# Fitting a minibinder to a Streptomyces carrier domain

The target surface covered by this binder is a patch of helices and loops, where leucine, isoleucine, methionine, valine and phenylalanine lie among polar and charged side chains. It belongs to a carrier domain-containing protein from Streptomyces sp. CB02959.

Target sequence: MNSVEDLCGVIGGKITWGRGEDPQQLTADTPLLEMGLLDSLAIMEIISALANEHDVELPDTEVVAANFRTPKALWAVIEGLSAGARK

Starting minibinder, 82 residues: PSKEEIMDILFNEVVEAFKKRRVTQKMVDRAMYTLLEDYGISYEEQEAYLKRKVKTEKDKQVKTYLAILLLLVEYYMEKAAQ

The two are predicted to dock like this:
């Protein structure tokens, strides 16, 4: 996981786009919660994908609305975790 | 039954749906609405309950499910304040 664009790909794969909707490319500023793109299942699947496929274990204390509003907000959390892992 | 016991019942039903990958947003919203409208349990009371449950839960997966529910209650509280 090297960029907010990589994160957008992960998020986009877990969102249930409305019936008849074309999947759209997310941006770092897409208002995920406000647009109703994230439901309880999608959030669970995003968390699982980060842990299992990208070795990013999101602490439960970071599972909050502020961090899931946009891909950029979630990326800032992930980036902070990676910064702590660097020497 | 106490407010705590009612929240135990309704939120545990949702947690079981998470475990079985059968959870839907309608199911979550219905549980929270039932607590609010039928039992007079405010979003603030639901938030306090969920914070306690996340803190004491030992199963990591269930802890995550509870944290997702807490996220949603806090988001609904935020929207109601606007």
């Amino acid at each position: 996981m090297n960029s907010v664009e990589d994160l957008c790909g992960v998020i986009g794969g877990k969102i249930t786009w409305g019936r008849g909707e074309d999947p759209q490319q997310l941006t770092a500023d897409t208002p995920l919660l406000e647009m109703g793109l994230l439901d309880s299942l999608a959030i669970m699947e995003i968390i699982s994908a980060l842990a299992n496929e990208h070795d990013v274990e999101l602490p439960d204390t970071e599972v909050v609305a502020a961090n899931f509003r946009t891909p950029k907000a979630l990326w800032a959390v992930i980036e902070g975790l990676s910064a702590g892992a660097r020497k | 039954p106490s407010k705590e016991e009612i929240m135990d019942i309704l939120f545990n039903e949702v947690v079981e749906a998470f475990k079985k990958r059968r959870v839907t947003q309608k199911m979550v919203d219905r549980a929270m609405y039932t607590l609010l409208e039928d039992y007079g349990i405010s979003y603030e009371e639901q938030e306090a309950y969920l914070k306690r449950k996340v803190k004491t839960e030992k199963d990591k997966q269930v802890k995550t499910y509870l944290a997702i529910l807490l996220l949603l209650v806090e988001y609904y509280m935020e929207k109601a304040a606007q």

All structures and outcomes here are computed, and only experiments could confirm them.

At the start, binder helix 4 lies across the patch, presenting Thr64, Ala67, Ile68, Leu71, Leu72 and Tyr75, among others. Binder Phe18, Val23 and Gln25 meet the target between Asp39 and Met44. Each round makes mutations in the binder, working from the best design so far, and is judged against that design.

## The face of helix 4

What happens when Ala67Ile and Tyr75Ala are made together?

Predicted affinity falls sharply, and the starting design is kept. Ile67 retains the alanine's contact with target Val63 and adds target Asp60. Ala75, however, loses the tyrosine's contact with target Leu33 and only grazes target Ala65. Uncovering the leucine may be costly, or the branched isoleucine may crowd its neighbors; the pair cannot separate these possibilities.

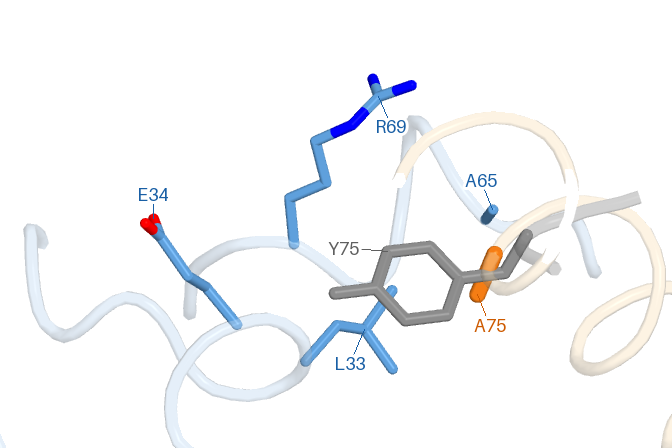
Tyr75Ala near target Leu33, Glu34, Ala65 and Arg69, with the old side chain gray, the new one orange and target residues blue. These views use one predicted model apiece and draw its polar contacts as dashes; a bond that most other predictions lack is treated as absent in the text.

How does the design respond to Ile68Leu and Leu71Phe, which both keep a nonpolar side chain?

It becomes a far poorer predicted binder, and the pair is dropped. Leu68 still meets target Ile43 and Met44, but trades Ser40 and Ile47 for Val63. Phe71 stays against target Ile43, Val64, Ala65 and Phe68, while leaving Val63 for Leu33. Since the chemistry remains hydrophobic, shape probably matters at one or both positions.

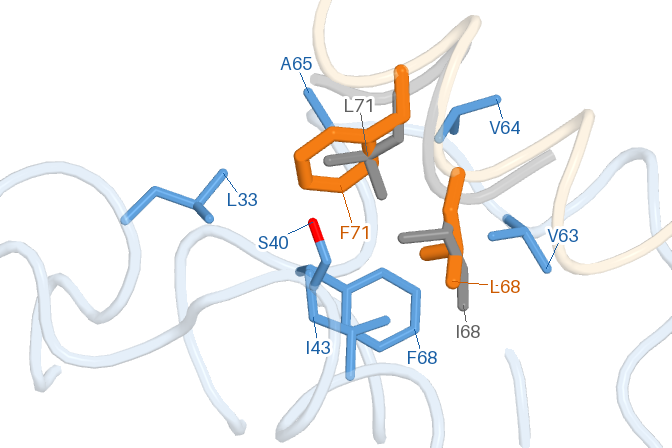
Leu71Phe and Ile68Leu among target Leu33, Ser40, Ile43, Val63 and Phe68.

What comes of combining Asp38Lys in helix 2 with Tyr65Ala and Leu72Phe in helix 4?

The variant outperforms the start in silico and becomes the best design so far. Leu72 meets only target Ser40, whereas the broader Phe72 ring covers target Asp39, Ser40 and Ile43. Ala65 gives up target Met44, and binder position 38 has no lasting target contact in either form. Binder Lys63 also gains a salt bridge to target Asp60. The ring is a plausible source of the gain, though this round does not isolate it.

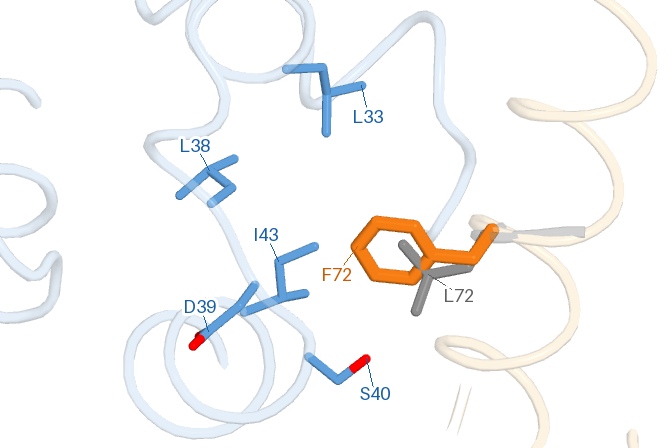
Leu72Phe beside target Leu33, Leu38, Asp39, Ser40 and Ile43.

## Around target Ser40 and Ile43

Suppose Gln25Leu, in helix 2, joins Ile68Val and Leu71Ile. What follows?

By the model, this variant is much less likely to bind, and it is set aside. It cannot be placed reliably on the target, so its contacts are unknown. Leucine cannot supply the side-chain hydrogen bonds that Gln25 makes to target Ser40, valine shortens position 68, and isoleucine moves the branch point at 71. Any of these could contribute.

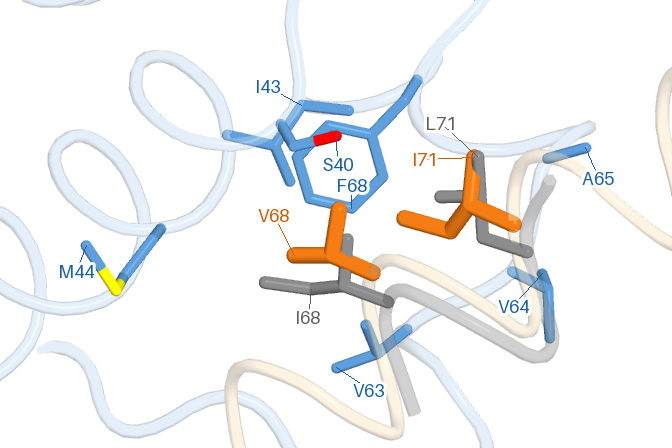
Leu71Ile and Ile68Val with target Ser40, Ile43, Met44, Val63 and Phe68.

And Gln25Asn by itself?

Predicted affinity holds about level, so Gln25 stays. Like glutamine, asparagine rests against target Asp39 and hydrogen bonds to target Ser40, including its backbone. The amide group apparently does the same job on a side chain one carbon shorter.

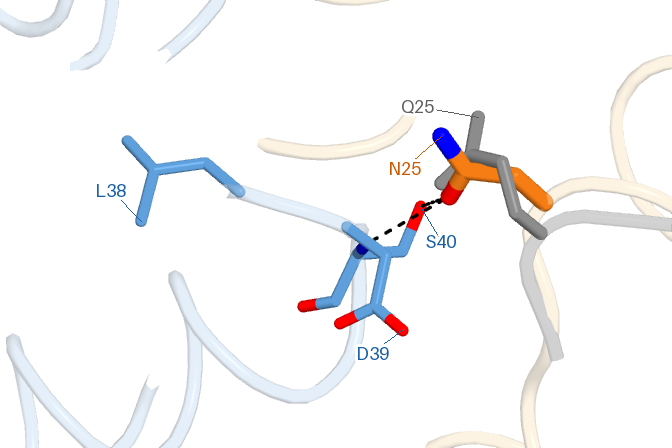
Gln25Asn next to target Leu38, Asp39 and Ser40.

What is the joint effect of Phe18Glu in helix 1 and Lys60Pro and Leu71Ile in helix 4?

The set is predicted to be harmful and is not kept. Glu18 hydrogen bonds to target Ser40, but puts a charge beside target Met44 in place of a nonpolar ring. Pro60 loses the lysine's salt bridge to target Glu57 and may disturb its helix. Ile71 keeps the leucine's partners and adds target Leu33. New contacts evidently need not add up to a better design.

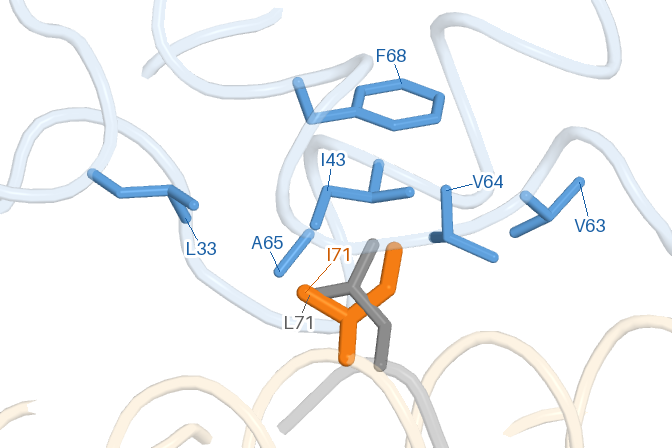
Leu71Ile amid target Leu33, Ile43, Val63, Val64, Ala65 and Phe68.

How do Ile68Thr, Leu71Ile and Tyr75Leu fare on successive turns of helix 4?

They underperform badly in silico and are discarded. Thr68 retains target Ser40 and Ile43 but no longer reaches Met44 or Ile47. Ile71 has the same partners as leucine. Leu75 still touches target Leu33, while losing target Ala65 and a hydrogen bond to target Glu34. Thinner coverage of the nonpolar surface is a reasonable explanation, with each mutation's share uncertain.

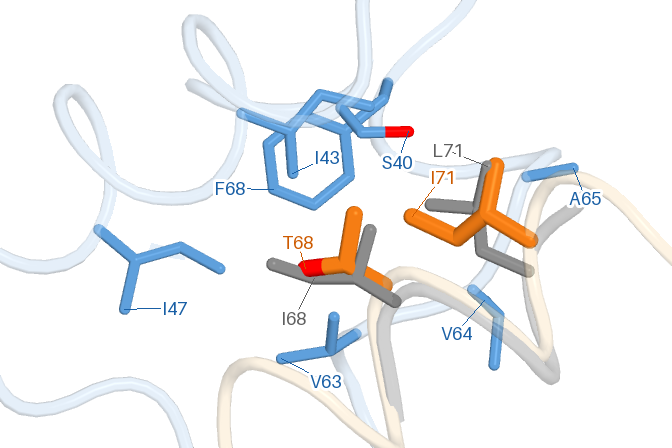
Leu71Ile and Ile68Thr facing target Ser40, Ile43, Ile47, Val63 and Phe68.

## Helix 1, its loop and the center of the patch

What does Arg21Ile do in the loop after helix 1?

It is predicted to be harmless but brings no clear gain, so Arg21 remains. Arginine lies against target Met44 and forms a salt bridge with target Glu45; isoleucine keeps only the methionine contact. The salt bridge seems to contribute little overall, as is common where water competes for the charges.

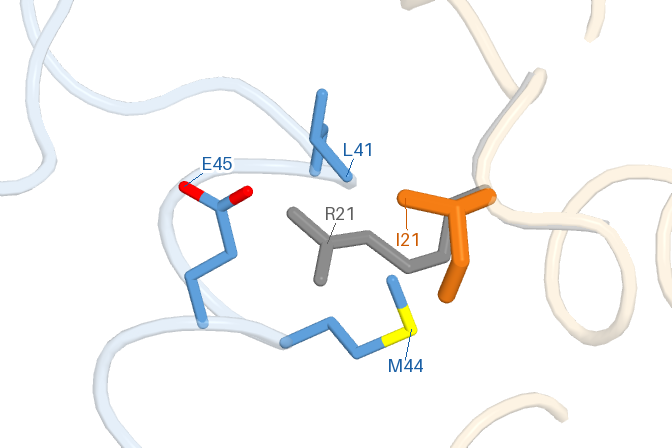
Arg21Ile near target Leu41, Met44 and Glu45.

What if Arg21Asn is paired with Leu71Arg?

Predicted affinity drops steeply, and neither mutation is kept. The model finds no dependable arrangement for the complex. Leu71 normally sits among target Ile43, Val63, Val64, Ala65 and Phe68, whose side chains offer nothing to balance a charge. Because position 21 has already tolerated losing its arginine, Arg71 is the likelier cause, although Asn21 is untested alone.

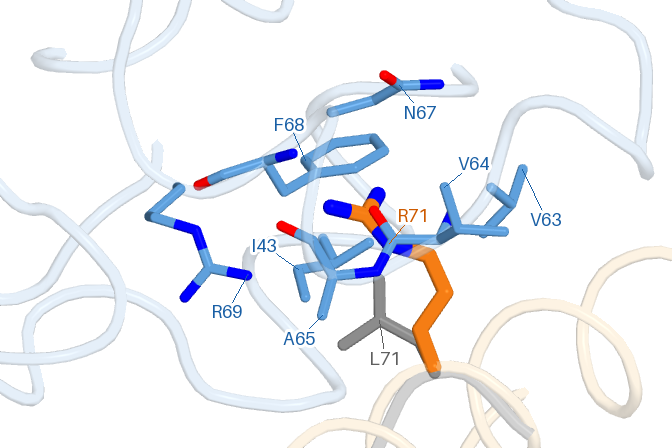
Leu71Arg, laid onto the earlier design's pose, with target Ile43, Val63, Val64, Ala65 and Phe68.

Does Phe18Ser alone make a difference?

Yes, it gives a poorer predicted binder, and Phe18 is retained. The ring lies against target Ser40 and Met44, which the small, polar serine hardly reaches. Binder Gln25 also loses a hydrogen bond to target Ser40. This suggests that position 18 needs some nonpolar bulk.

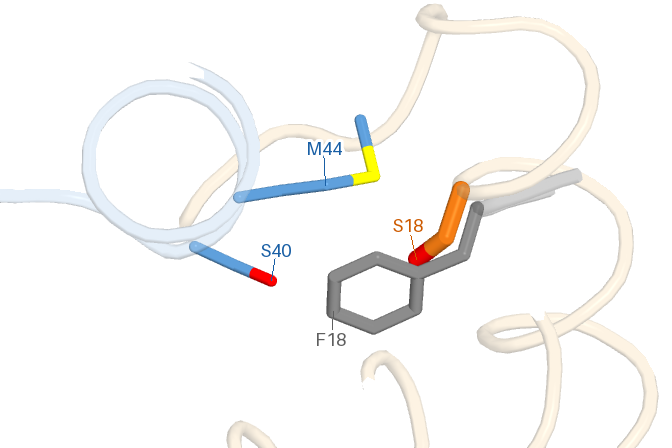
Phe18Ser opposite target Ser40 and Met44.

What does Ile68Thr do without its earlier companions?

The design becomes less likely to bind, by the model, so Ile68 stays. Threonine again keeps target Ser40 and Ile43 and loses Met44 and Ile47. It branches like isoleucine but is shorter and carries a hydroxyl, so lost hydrophobic reach probably explains the decline. The larger fall when Leu71Ile and Tyr75Leu accompany it implies that one or both add a cost in that setting.

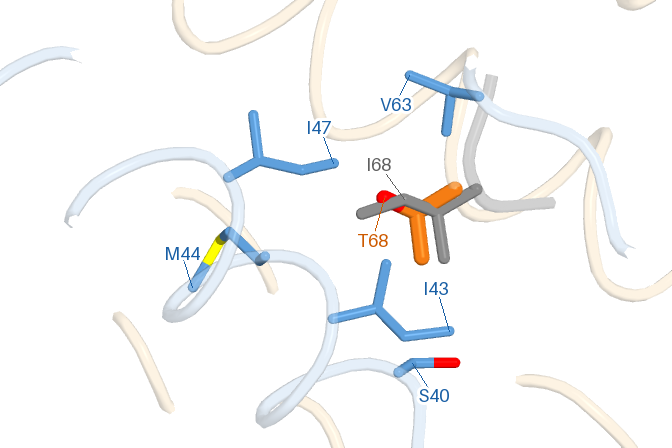
Ile68Thr with target Ser40, Ile43, Met44, Ile47 and Val63.

Where do Phe18Ala, Leu71Ala and Glu78Arg take the design?

It underperforms by a wide margin in silico, and the set is rejected. No trustworthy bound structure emerges, leaving only the old contacts to reason from. The alanines remove much of the bulk that covers target Met44 and the cluster around target Ile43 and Phe68. Arg78, farther along helix 4, replaces the salt-bridge partner of target Arg69 with a like charge. Each is a plausible liability.

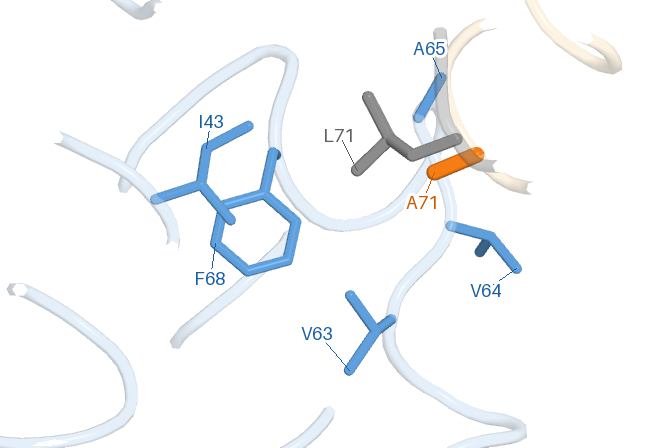
Leu71Ala among target Ile43, Val63, Val64, Ala65 and Phe68.

How about Ile68Met with Phe72Tyr?

The pair is predicted to be very harmful and goes no further. Met68 touches only target Ser40, giving up Ile43, Met44 and Ile47. Tyr72 keeps target Ser40 and Ile43 and hydrogen bonds to the backbone of target Leu38, but loses target Asp39. Binder Phe18 also loses touch with target Ser40, and binder Gln25 loses a hydrogen bond to it. The new polar contact apparently cannot offset these losses.

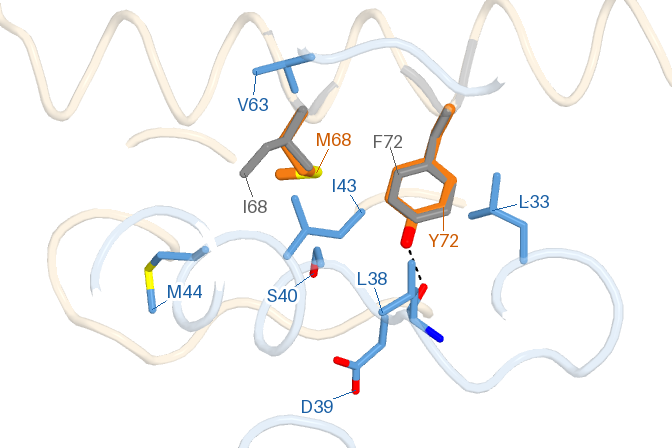
Phe72Tyr and Ile68Met beside target Leu38, Asp39, Ser40, Ile43 and Met44.

Back in helix 1, what does Phe18Leu bring?

Predicted affinity rises, making this the best design so far. Leucine meets target Ser40 and Met44 just as phenylalanine does. The differences lie nearby: binder Arg21 gains contact with target Leu41 and a hydrogen bond to target Ser48, and binder Thr64 reaches target Met44, although binder Val23 leaves target Ser40. Leucine may let its neighbors settle closer while still supplying the nonpolar cover that serine lacks.

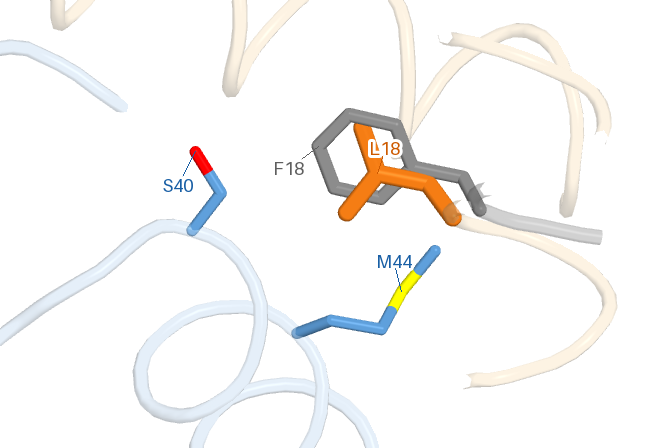
Phe18Leu against target Ser40 and Met44.

## Along helix 4, from target Leu33 to Asp60

With Leu18 in place, what is the effect of Phe72Met?

The variant is a poorer predicted binder, so Phe72 stays. Methionine only brushes target Ser40 and Ile43, where the ring makes steady contact. The salt bridge from binder Arg21 to target Glu45 and the hydrogen bond from binder Tyr75 to target Glu34 also disappear. A broad, rigid ring seems to suit this spot better than a flexible chain, consistent with the earlier gain that includes Leu72Phe.

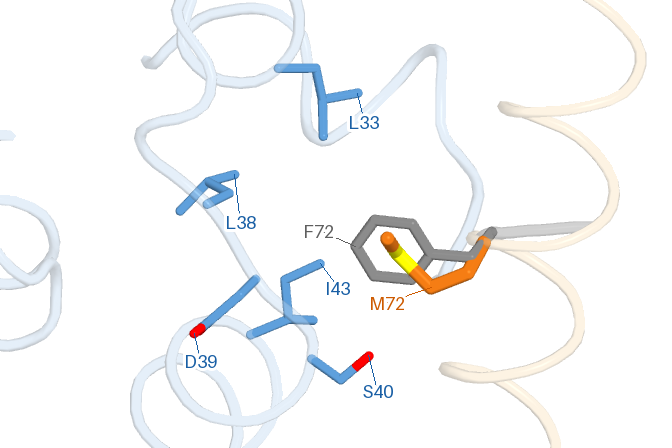
Phe72Met near target Leu33, Leu38, Asp39, Ser40 and Ile43.

What happens when Tyr75Phe removes a hydroxyl group?

The design performs about equally in silico, and Tyr75 is kept. Phenylalanine gives up hydrogen bonds to target Glu34 and the backbone of target Leu33, along with contact to target Ala65, but its ring rests on Leu33 and Glu34. Those hydrogen bonds therefore look dispensable while the ring remains.

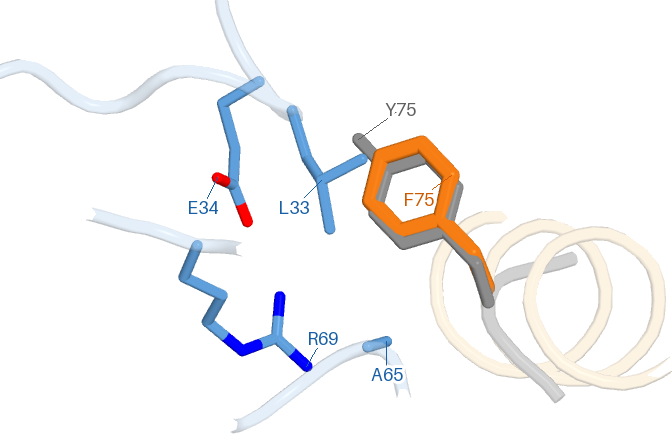
Tyr75Phe alongside target Leu33, Glu34, Ala65 and Arg69.

What results from Pro1Ser, at the binder's amino terminus, plus Gln61Glu in helix 4?

The pair is predicted to be helpful, and both are carried forward. The contacts do not explain why. Position 1 has no persistent target contact, position 61 only skims target Met44 before and after, and binder Tyr75 loses its hydrogen bond to target Glu34. Neither mutation can be credited separately.

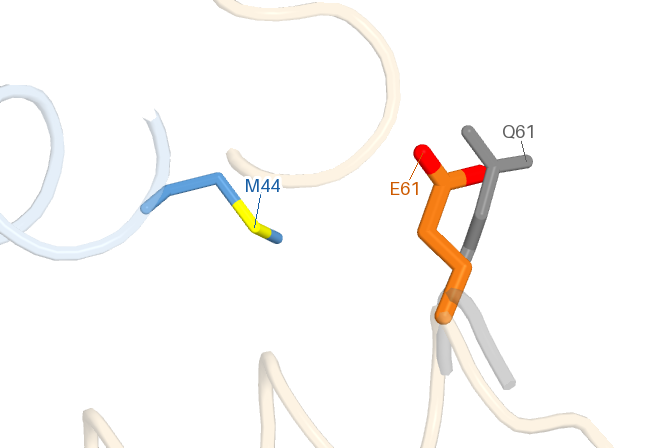
Gln61Glu near target Met44.

How does Lys19His in helix 1 combine with Thr64Ser and Phe72Leu in helix 4?

Binding becomes far less likely, by the model, and none is adopted. His19 loses the lysine's faint contact with target Met44. Ser64, lacking threonine's methyl group, exchanges contact with target Met44 and Ile47 for a hydrogen bond to target Asp60. Leu72 keeps target Ser40 but loses Leu33, Asp39 and Ile43. Reduced packing at 64 and 72 is the likely cause.

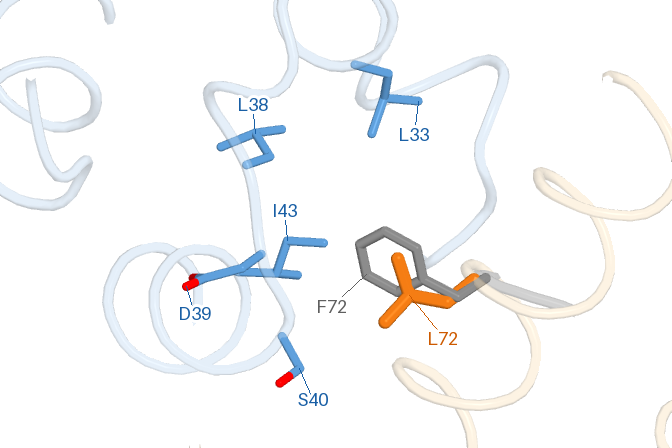
Phe72Leu with target Leu33, Leu38, Asp39, Ser40 and Ile43.

What do Ile68Phe and Leu71Arg do together?

They make a much poorer predicted binder, leaving the best design so far unchanged. The variant's position on the target is too uncertain for its contacts to be read. As before, Arg71 would bring a charge into the nonpolar cluster around target Val63 and Phe68. A ring at binder position 68 may also be too bulky for the space beside target Ile43 and Ile47.

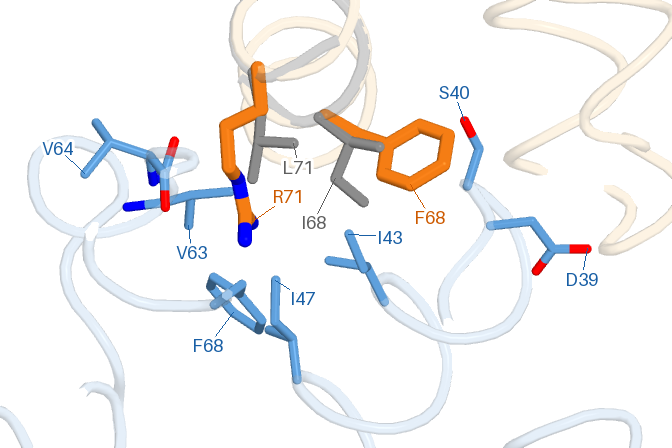
Leu71Arg and Ile68Phe, laid onto the earlier design's pose, with target Ser40, Ile43, Ile47, Val63 and Phe68.

## The interface as a whole

The best design overall carries Pro1Ser, Phe18Leu, Asp38Lys, Gln61Glu, Tyr65Ala and Leu72Phe. It far outperforms the starting design in silico, and its interface is predicted with confidence.

Final sequence: SSKEEIMDILFNEVVEALKKRRVTQKMVDRAMYTLLEKYGISYEEQEAYLKRKVKTEKDKEVKTALAILLLFVEYYMEKAAQ

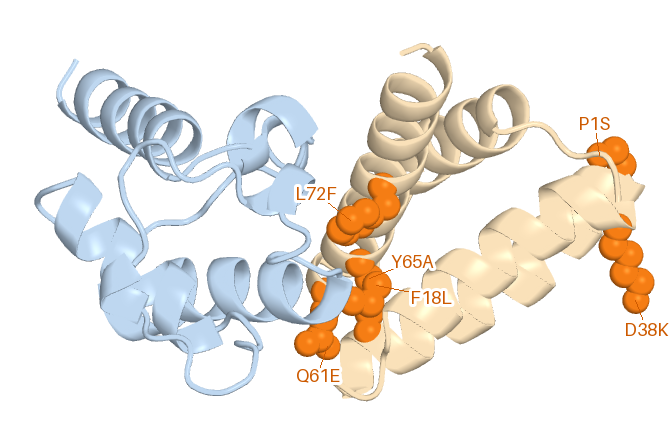
The whole final complex, with the target pale blue, the binder pale orange and side chains that differ from the start as orange spheres.

The predictions favor a closely fitted hydrophobic face on binder helix 4. Ile68 spans target Ser40, Ile43, Met44 and Ile47. Leu71 sits among target Ile43, Val63, Val64, Ala65 and Phe68; every variant that replaces it does worse, though none changes it alone. Phe72 spreads over target Leu33, Asp39, Ser40 and Ile43. Beside this core, the model prefers a medium-sized nonpolar residue at binder position 18, with leucine ahead of phenylalanine and serine behind. Binder Thr64 adds cover over target Met44 and Ile47.

The edges allow more choice in the predictions. Either amide serves at binder position 25, tyrosine or phenylalanine at 75, and arginine or isoleucine at 21. Binder Glu78 pairs with target Arg69, though its separate value is untested.

The predictions argue against small polar residues at binder positions 18 and 68, and against methionine at 72. Less directly, the combined mutations warn against charge or lost bulk at 71, reshaping 68, and removing the ring at 72 or 75. On this surface, the model favors preserving nonpolar fit over trading it for an extra hydrogen bond.